# Side-chain changes in a minibinder against a Bradyrhizobium response regulator

Target, a response regulator from Bradyrhizobium: MNKLQLKVLIVEDEFFIALDAEEQVKSLGHTVVGTAVSAEQAIQLAGQERPDVVLMDIRLAGPTDGITAALEIRSRYGVEAIFVTANTDPSTLARAQSIDPVGVLQKPLTKDRLATQLARFAKKQ

Starting binder, 91 residues: SEMKKEVRRLRRYFRFFLRLFKLKKGEIPFAKEIMREIRPIVKALAKDPEFGEELEDIVDDIDEVINEKDEPEEIKEIARKIIRKLEKMLQ

Here is the predicted structure of the unmutated complex.
């Protein structure tokens, strides 16, 4: 059964990018259950809010990047990630793809591409 | 007016800031960095005479967060104060 309204956790440490992502998720009819600015906060909020999916920036401030955070969230809570990145570096993209995420989106985030990825997630459920 | 549109935009920024700010003390540098990013936007808007004095007061509040506060509840209270000031400007 496909979900018509998803609970999304946003993980992004750039304030205006995070605000834009929140607005786009809401405009598609989904719920933002939280927005995290670090890997530690992301893991905490995933446990507390139990989102359907995490929209995860690969690059985060602090010692733990978004790929590591996504692995921990999957391991602890069974919640999958869509990665978001400004980085086109092939080794970083290969690392992200190697964990078999829901998808990888390039910045700037667009409503059409976000809608496509969320639809792909809903089909996998 | 055009300035009221900008004041509503600022109110949205600080409301979003409060939603983000569930962090422990160790993440206070992120909150301060966010305030540093908002500060020049408010400062530029304060040049307009319609709300200039009120917006300069808000710049002072932002500077208080950046330079003087180190506890999450203190920072949240200043953000709430900023929101109340913005709401009064919109009345």
């Amino acid at each position: 059964m496909n979900k018509l309204q998803l609970k999304v956790l946003i993980v992004e440490d750039e304030f205006f990018i995070a605000l834009d992502a929140e607005e786009q998720v809401k405009s598609l009819g989904h719920t933002v259950v939280g927005t995290a600015v670090s890997a530690e906060q992301a893991i905490q909020l995933a446990g507390q809010e139990r989102p359907d999916v995490v929209l995860m920036d690969i690059r985060l401030a602090g010692p733990t990047d978004g790929i590591t955070a996504a692995l921990e969230i999957r391991s602890r809570y069974g919640v999958e990630a869509i990665f978001v990145t400004a980085n086109t570096d092939p080794s970083t993209l290969a690392r992200a793809q190697s964990i078999d995420p829901v998808g990888v989106l390039q910045k700037p985030l667009t409503k059409d591409r976000l809608a496509t990825q969320l639809a792909r997630f809903a089909k996998k459920q | 007016s055009e300035m009221k549109k900008e004041v509503r935009r600022l109110r949205r920024y600080f409301r979003f800031f409060l939603r983000l700010f569930k962090l422990k003390k160790g993440e206070i540098p992120f909150a301060k960095e966010i305030m540093r990013e908002i500060r020049p936007i408010v400062k530029a808007l304060a040049k307009d005479p319609e709300f200039g004095e009120e917006l300069e007061d808000i710049v002072d509040d932002i500077d208080e967060v950046i330079n003087e506060k180190d506890e999450p509840e203190e920072i949240k209270e200043i953000a709430r104060k900023i929101i109340r000031k913005l709401e009064k400007m919109l009345q």

The target site has a nonpolar core of helical residues F15, F16, A18 and L19, extended by loop residues T35 and V37. Its polar parts include an acidic loop (E12, D13, E14) and helical residues E22, E23 and Q41.

The starting binder meets the nonpolar surface with Y13, F16 and L20 from helix 1 and F30, I34 and I41 from helix 2, along with I38. Binder R12 and R19 form salt bridges with target E23 and E22, respectively. Both chains have an F16.

All structures and outcomes here are computed, not measured, with each effect coming from a comparison of predicted interfaces. The parent sequence is the best design at the time a variant is made.

## Variant 1: F16->V, E27->L

This variant's predicted grip on the target is far looser than before. In the parent sequence, binder F16 lies against target F15, A18, L19, E22 and T35, while binder loop residue E27 only grazes target Q41. The variant cannot be placed reliably. Valine is probably too short to replace the ring, though the loop change may contribute.

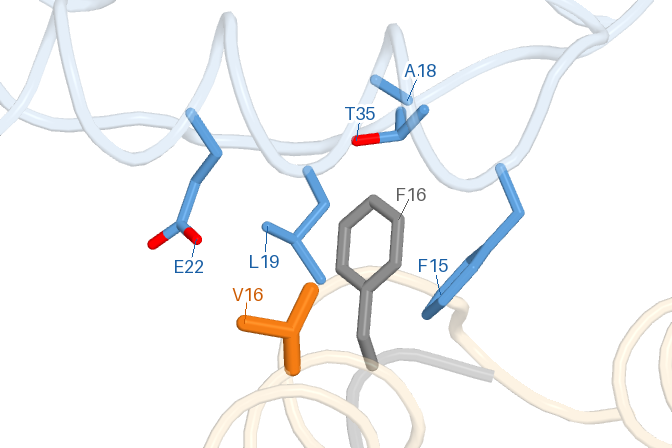
Binder F16->V, with the old side chain in gray, the new one in orange, and target F15, A18, L19, E22 and T35 in blue. Each close-up shows one of several predicted models, with close polar atoms joined by dashes; the text counts only contacts that most of the models share.

## Variant 2: R19->Y, L23->N

All told, this variant is predicted to bind the target more weakly. Tyrosine lacks the charge that pairs binder R19 with target E22, and binder L23, a turn further along helix 1, has no lasting contact to lose. The missing salt bridge is a plausible cause, but the new binding geometry is uncertain.

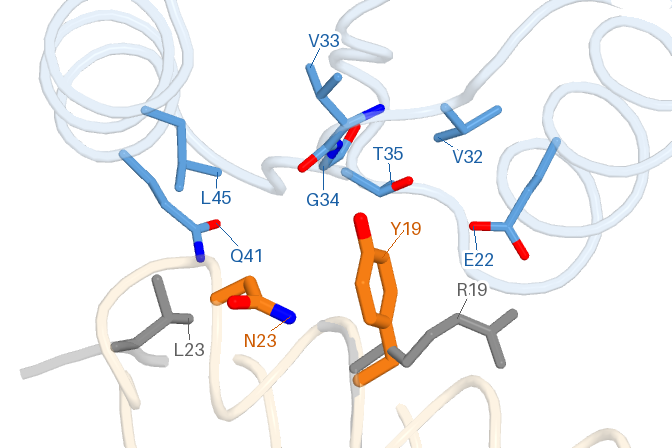
Binder R19->Y and L23->N, overlaid on the parent's pose, near target E22, T35, Q41 and L45.

## Variant 3: F16->L, L23->R

This variant of the binder loses a great deal of predicted affinity, and no dependable binding arrangement emerges. Leucine keeps binder position 16 nonpolar but lacks the flat ring that covers target F15, A18 and L19. Shape may therefore matter here, although the added charge at binder position 23 could share the blame.

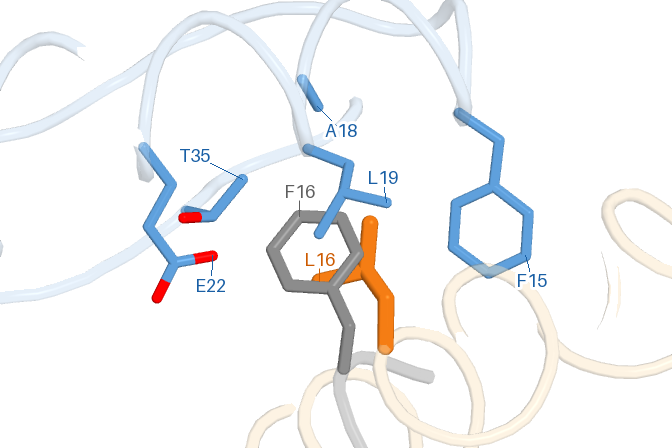
Binder F16->L beside target F15, A18, L19, E22 and T35.

## Variant 4: L20->F, L23->A

Flag on L20->F with L23->A: a large predicted affinity gain. Binder L20 touches target F15, T35 and V37, whereas F20 reaches D13, E14, F15, A18 and V37. Binder A23 settles against target V37 and makes a backbone hydrogen bond to Q41.

The binder also shifts. Its F17, K24 and E37 now meet target F15, V37 and F16, respectively, while its Y13 leaves target F15. A broader ring beside a smaller neighbor may let helix 1 seat more closely. Both changes enter the parent sequence.

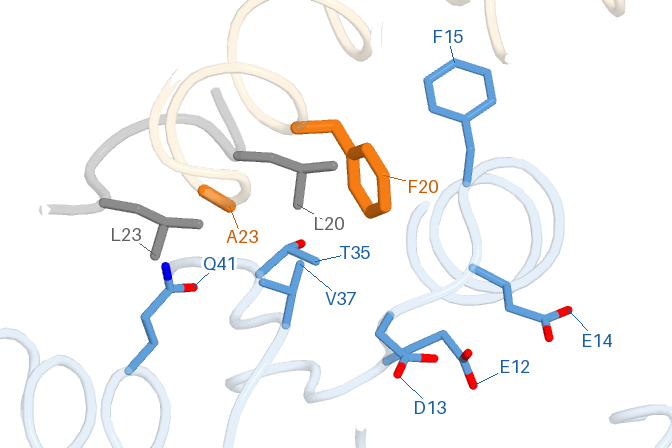
Binder L20->F and L23->A with target E12 to F15, T35, V37 and Q41.

## Variant 5: F20->Y, K25->V

Should these changes be made, recognition of the target is expected to deteriorate. Binder Y20 keeps much of the ring's packing and hydrogen-bonds to the backbone of target D13, E14 and F15, but binder A23 loses target V37. In the binder's loop, V25 gives up the lysine's faint contact with target E40 and Q41. The new hydrogen bonds may not repay the cost of stripping water from the hydroxyl, though either change could be responsible.

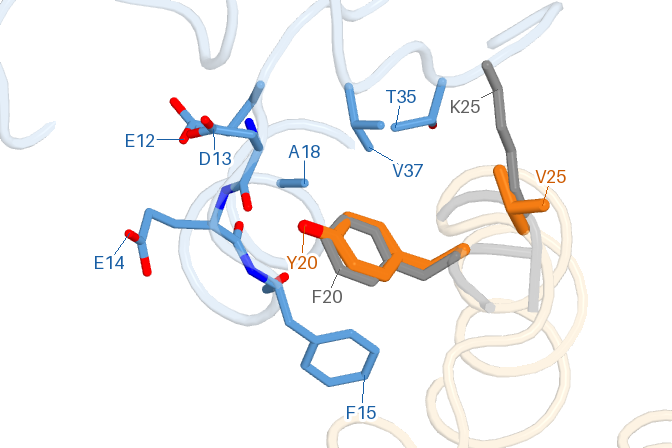
Binder F20->Y and K25->V with target E12 to F15, A18, T35 and V37.

## Variant 6: Y13->I, P40->A

This variant's modelled grip on the target is tighter than before. Binder Y13 rests on target F16 and L19, while I13 turns to target F15. Binder position 40 makes no lasting contact either way, but replacing proline could stabilize helix 2. The two effects cannot be separated, and both changes are carried forward.

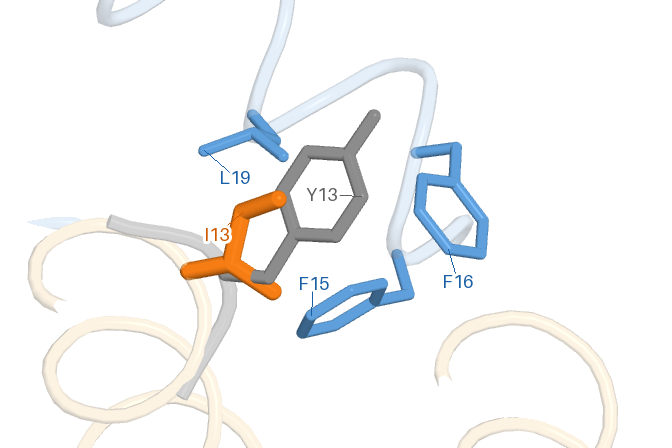
Binder Y13->I beside target F15, F16 and L19.

## Variant 7: F20->L, A23->L

All told, this reversion is predicted to bind the target far more weakly. Binder L20 keeps target F15, T35 and V37 but no longer reaches D13, E14 or A18. Binder L23 loses both target V37 and the hydrogen bond to Q41. A new contact between binder I13 and target F16 does not compensate, which supports the value of F20 and A23 as a pair.

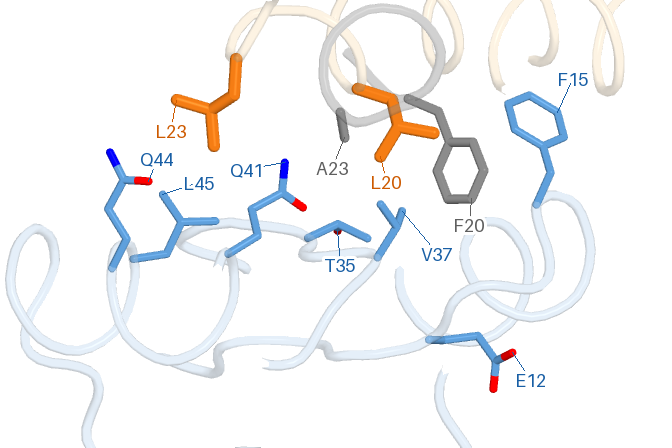
Binder F20->L and A23->L near target F15, T35, V37 and Q41.

## Variant 8: R19->Y, I34->F

This variant of the binder suffers a large loss of computed affinity. It gives up the salt bridge from binder R19 to target E22 and enlarges binder position 34, where isoleucine already touches target F15. Lost charge pairing and crowding are both plausible, but the variant's placement is too uncertain to tell.

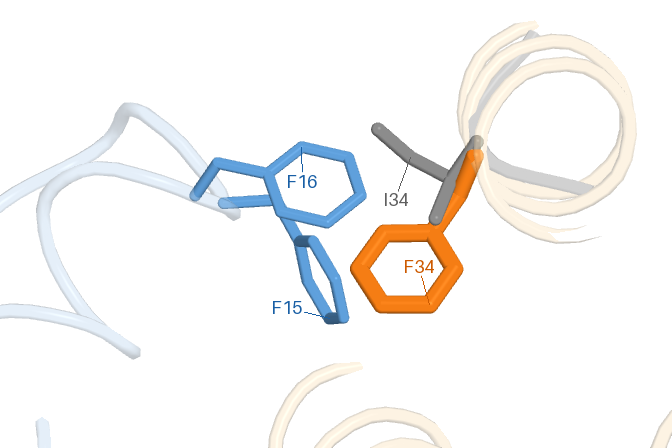
Binder I34->F, overlaid on the parent's pose, beside target F15 and F16.

## Variant 9: F30->I, I34->G

Flag on F30->I with I34->G: a large predicted affinity loss. Both original helix 2 residues press against target F15. Binder I30 falls away, G34 only brushes that ring, and binder F20 loses target T35. Glycine removes a side chain and tends to destabilize helices, so it may weaken both packing and fold.

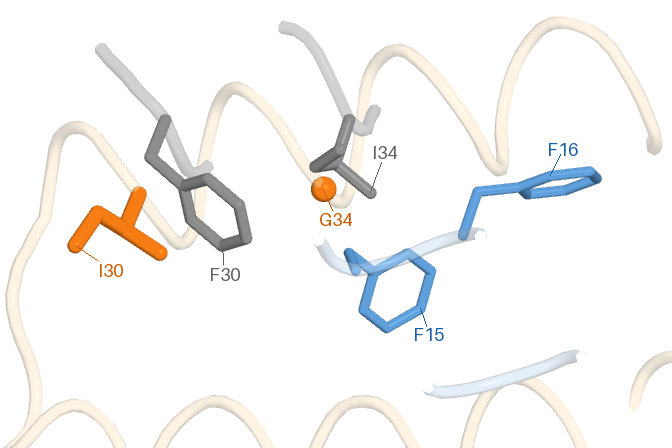
Binder I34->G and F30->I beside target F15 and F16.

## Variant 10: R9->K, F16->R

Should these changes be made, predicted recognition of the target deteriorates sharply. On helix 1, binder R9 forms a salt bridge with target E23, which the shorter lysine scarcely reaches. Binder R16 keeps target F15 but gives up packing against A18, L19 and T35. It pairs with target E22 as binder R19 loses that bridge, and it approaches the positive target K26. In effect, nonpolar coverage seems to be traded for a charge pair the binder already has.

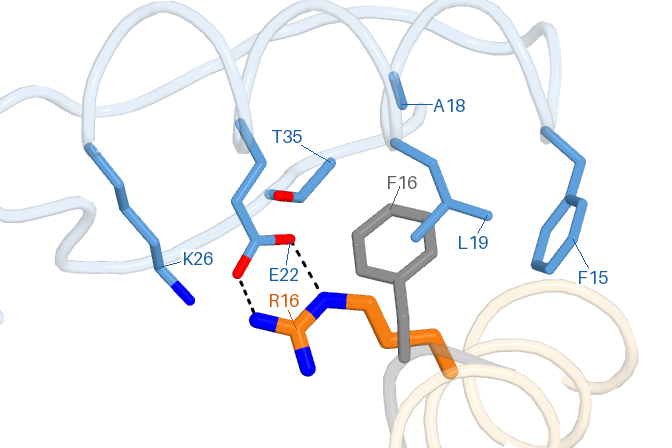
Binder F16->R among target F15, A18, L19, E22, K26 and T35.

## Variant 11: F20->W, K24->Y

This variant's predicted grip on the target is looser than before. Despite its size, binder W20 retains only target F15 and V37. Binder Y24 keeps target V37 and adds Q41, but drops the lysine's hydrogen bond to the D13 backbone. Binder A23 also loses target V37, suggesting that the combined bulk disturbs the seating of helix 1.

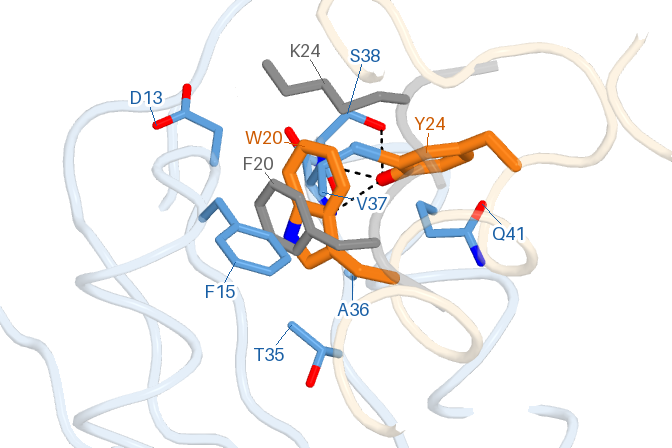
Binder F20->W and K24->Y near target D13, F15, T35, V37 and Q41.

## Variant 12: K47->E, E53->D

All told, this variant is predicted to bind the target about as before. Binder positions 47 in helix 2 and 53 in helix 3 form no lasting target contacts with either side chain, which likely explains why even a charge reversal matters little. The parent sequence stays.

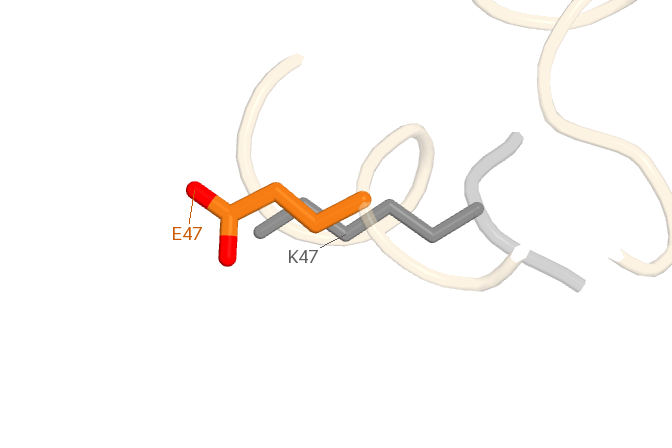
Binder K47->E, with no target residue near enough to show.

## Variant 13: F17->W, I41->L

This variant of the binder loses predicted affinity. Binder W17 touches target F15 just as phenylalanine does, gaining no partner. Binder L41 loses the isoleucine's contact with target F16, and binder F20 slips off target A18 and T35. The larger ring may disturb its neighbor, though the helix 2 change could also account for the result.

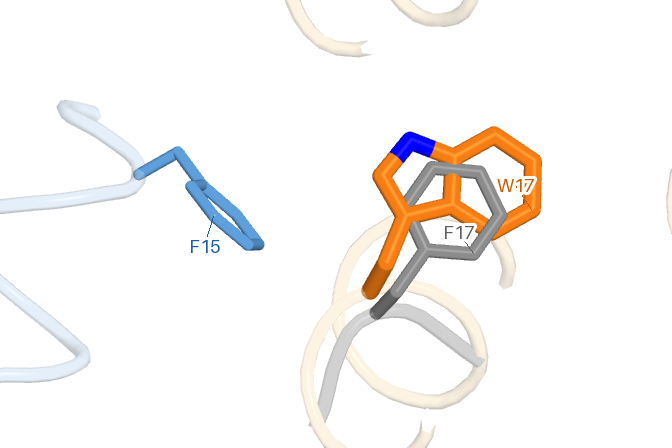
Binder F17->W beside target F15.

## Variant 14: R9->K, F16->L

Flag on R9->K with F16->L: a large computed affinity loss. Binder K9 again lacks the salt bridge to target E23. Binder L16 holds target F15, L19 and T35 but misses A18 and E22. This fits a preference for a ring at position 16, without isolating it from the lost bridge.

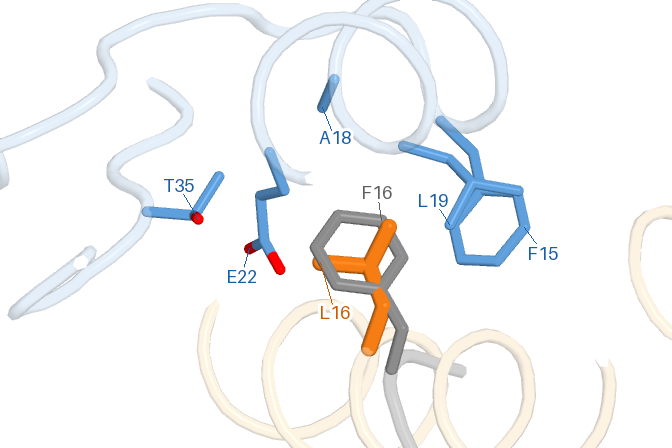
Binder F16->L with target F15, A18, L19, E22 and T35.

## Variant 15: F30->I, I41->R

Should these changes be made, recognition of the target is expected to continue about unaltered. Binder I30 loses target F15, while binder R41 still lies against target F16, presumably through its long aliphatic stem. Binder K24 gains packing with target D13, and binder F20 loses target T35. Tolerance of F30->I here points to I34->G as the likelier problem in variant 9, unless arginine is compensating. Neither change is kept.

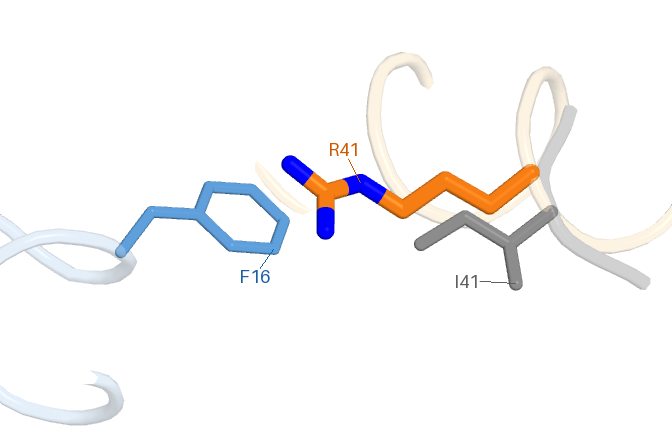
Binder I41->R beside target F16.

## Variant 16: I13->V, A23->Y

This variant's computed grip on the target is looser than before. Binder V13 preserves the contact with target F15, whereas binder Y23 loses target V37 and the backbone hydrogen bond to Q41. Bulk at position 23 is the likelier cause, since leucine there also lacks these contacts.

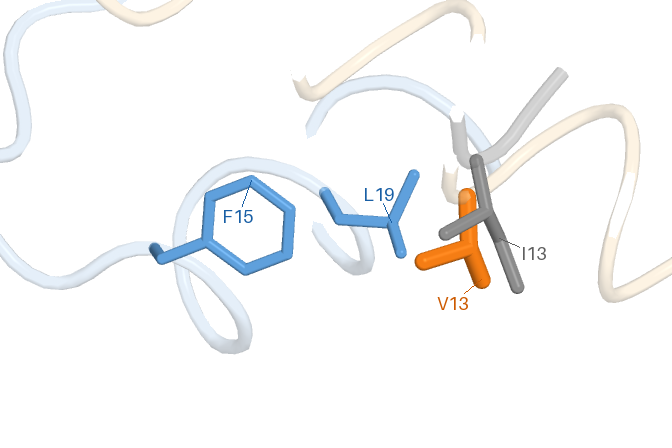
Binder I13->V beside target F15 and L19.

## Final design: Y13->I, L20->F, L23->A, P40->A

Variant 6 is the best overall, with far stronger predicted binding than the starting binder and a confidently modelled interface.

Final sequence: SEMKKEVRRLRRIFRFFLRFFKAKKGEIPFAKEIMREIRAIVKALAKDPEFGEELEDIVDDIDEVINEKDEPEEIKEIARKIIRKLEKMLQ

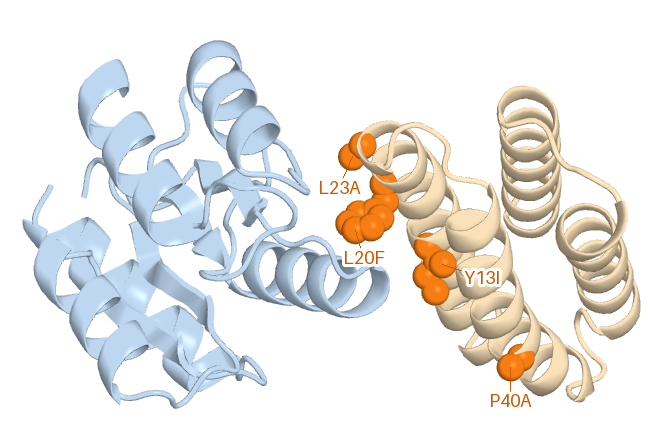
The final complex, with the target in pale blue, the binder in pale orange, and side chains that differ from the start as orange spheres.

## What this target wants from a binder

The predictions favor nonpolar side chains surrounding target F15, supplied by binder I13, F16, F17 and F20 on helix 1 and F30 and I34 on helix 2. Phenylalanine is preferred at binder positions 16 and 20, where the rings cover the most ground. A small residue at binder position 23 suits the approach to target V37 and Q41.

Around this core, the models favor binder R9 and R19 opposite target E23 and E22, and binder K24 near the target D13 backbone. Binder E37 and I41 cover target F16. Binder positions 30 and 41 show some latitude, as do the noncontacting positions 47 and 53.

The predictions disfavor aliphatic or charged replacements at binder position 16, leucine or enlarged rings at 20, bulk at 23, tryptophan at 17, glycine or phenylalanine at 34, and loss of either salt bridge. Because the changes come in pairs, each single-position preference remains an inference.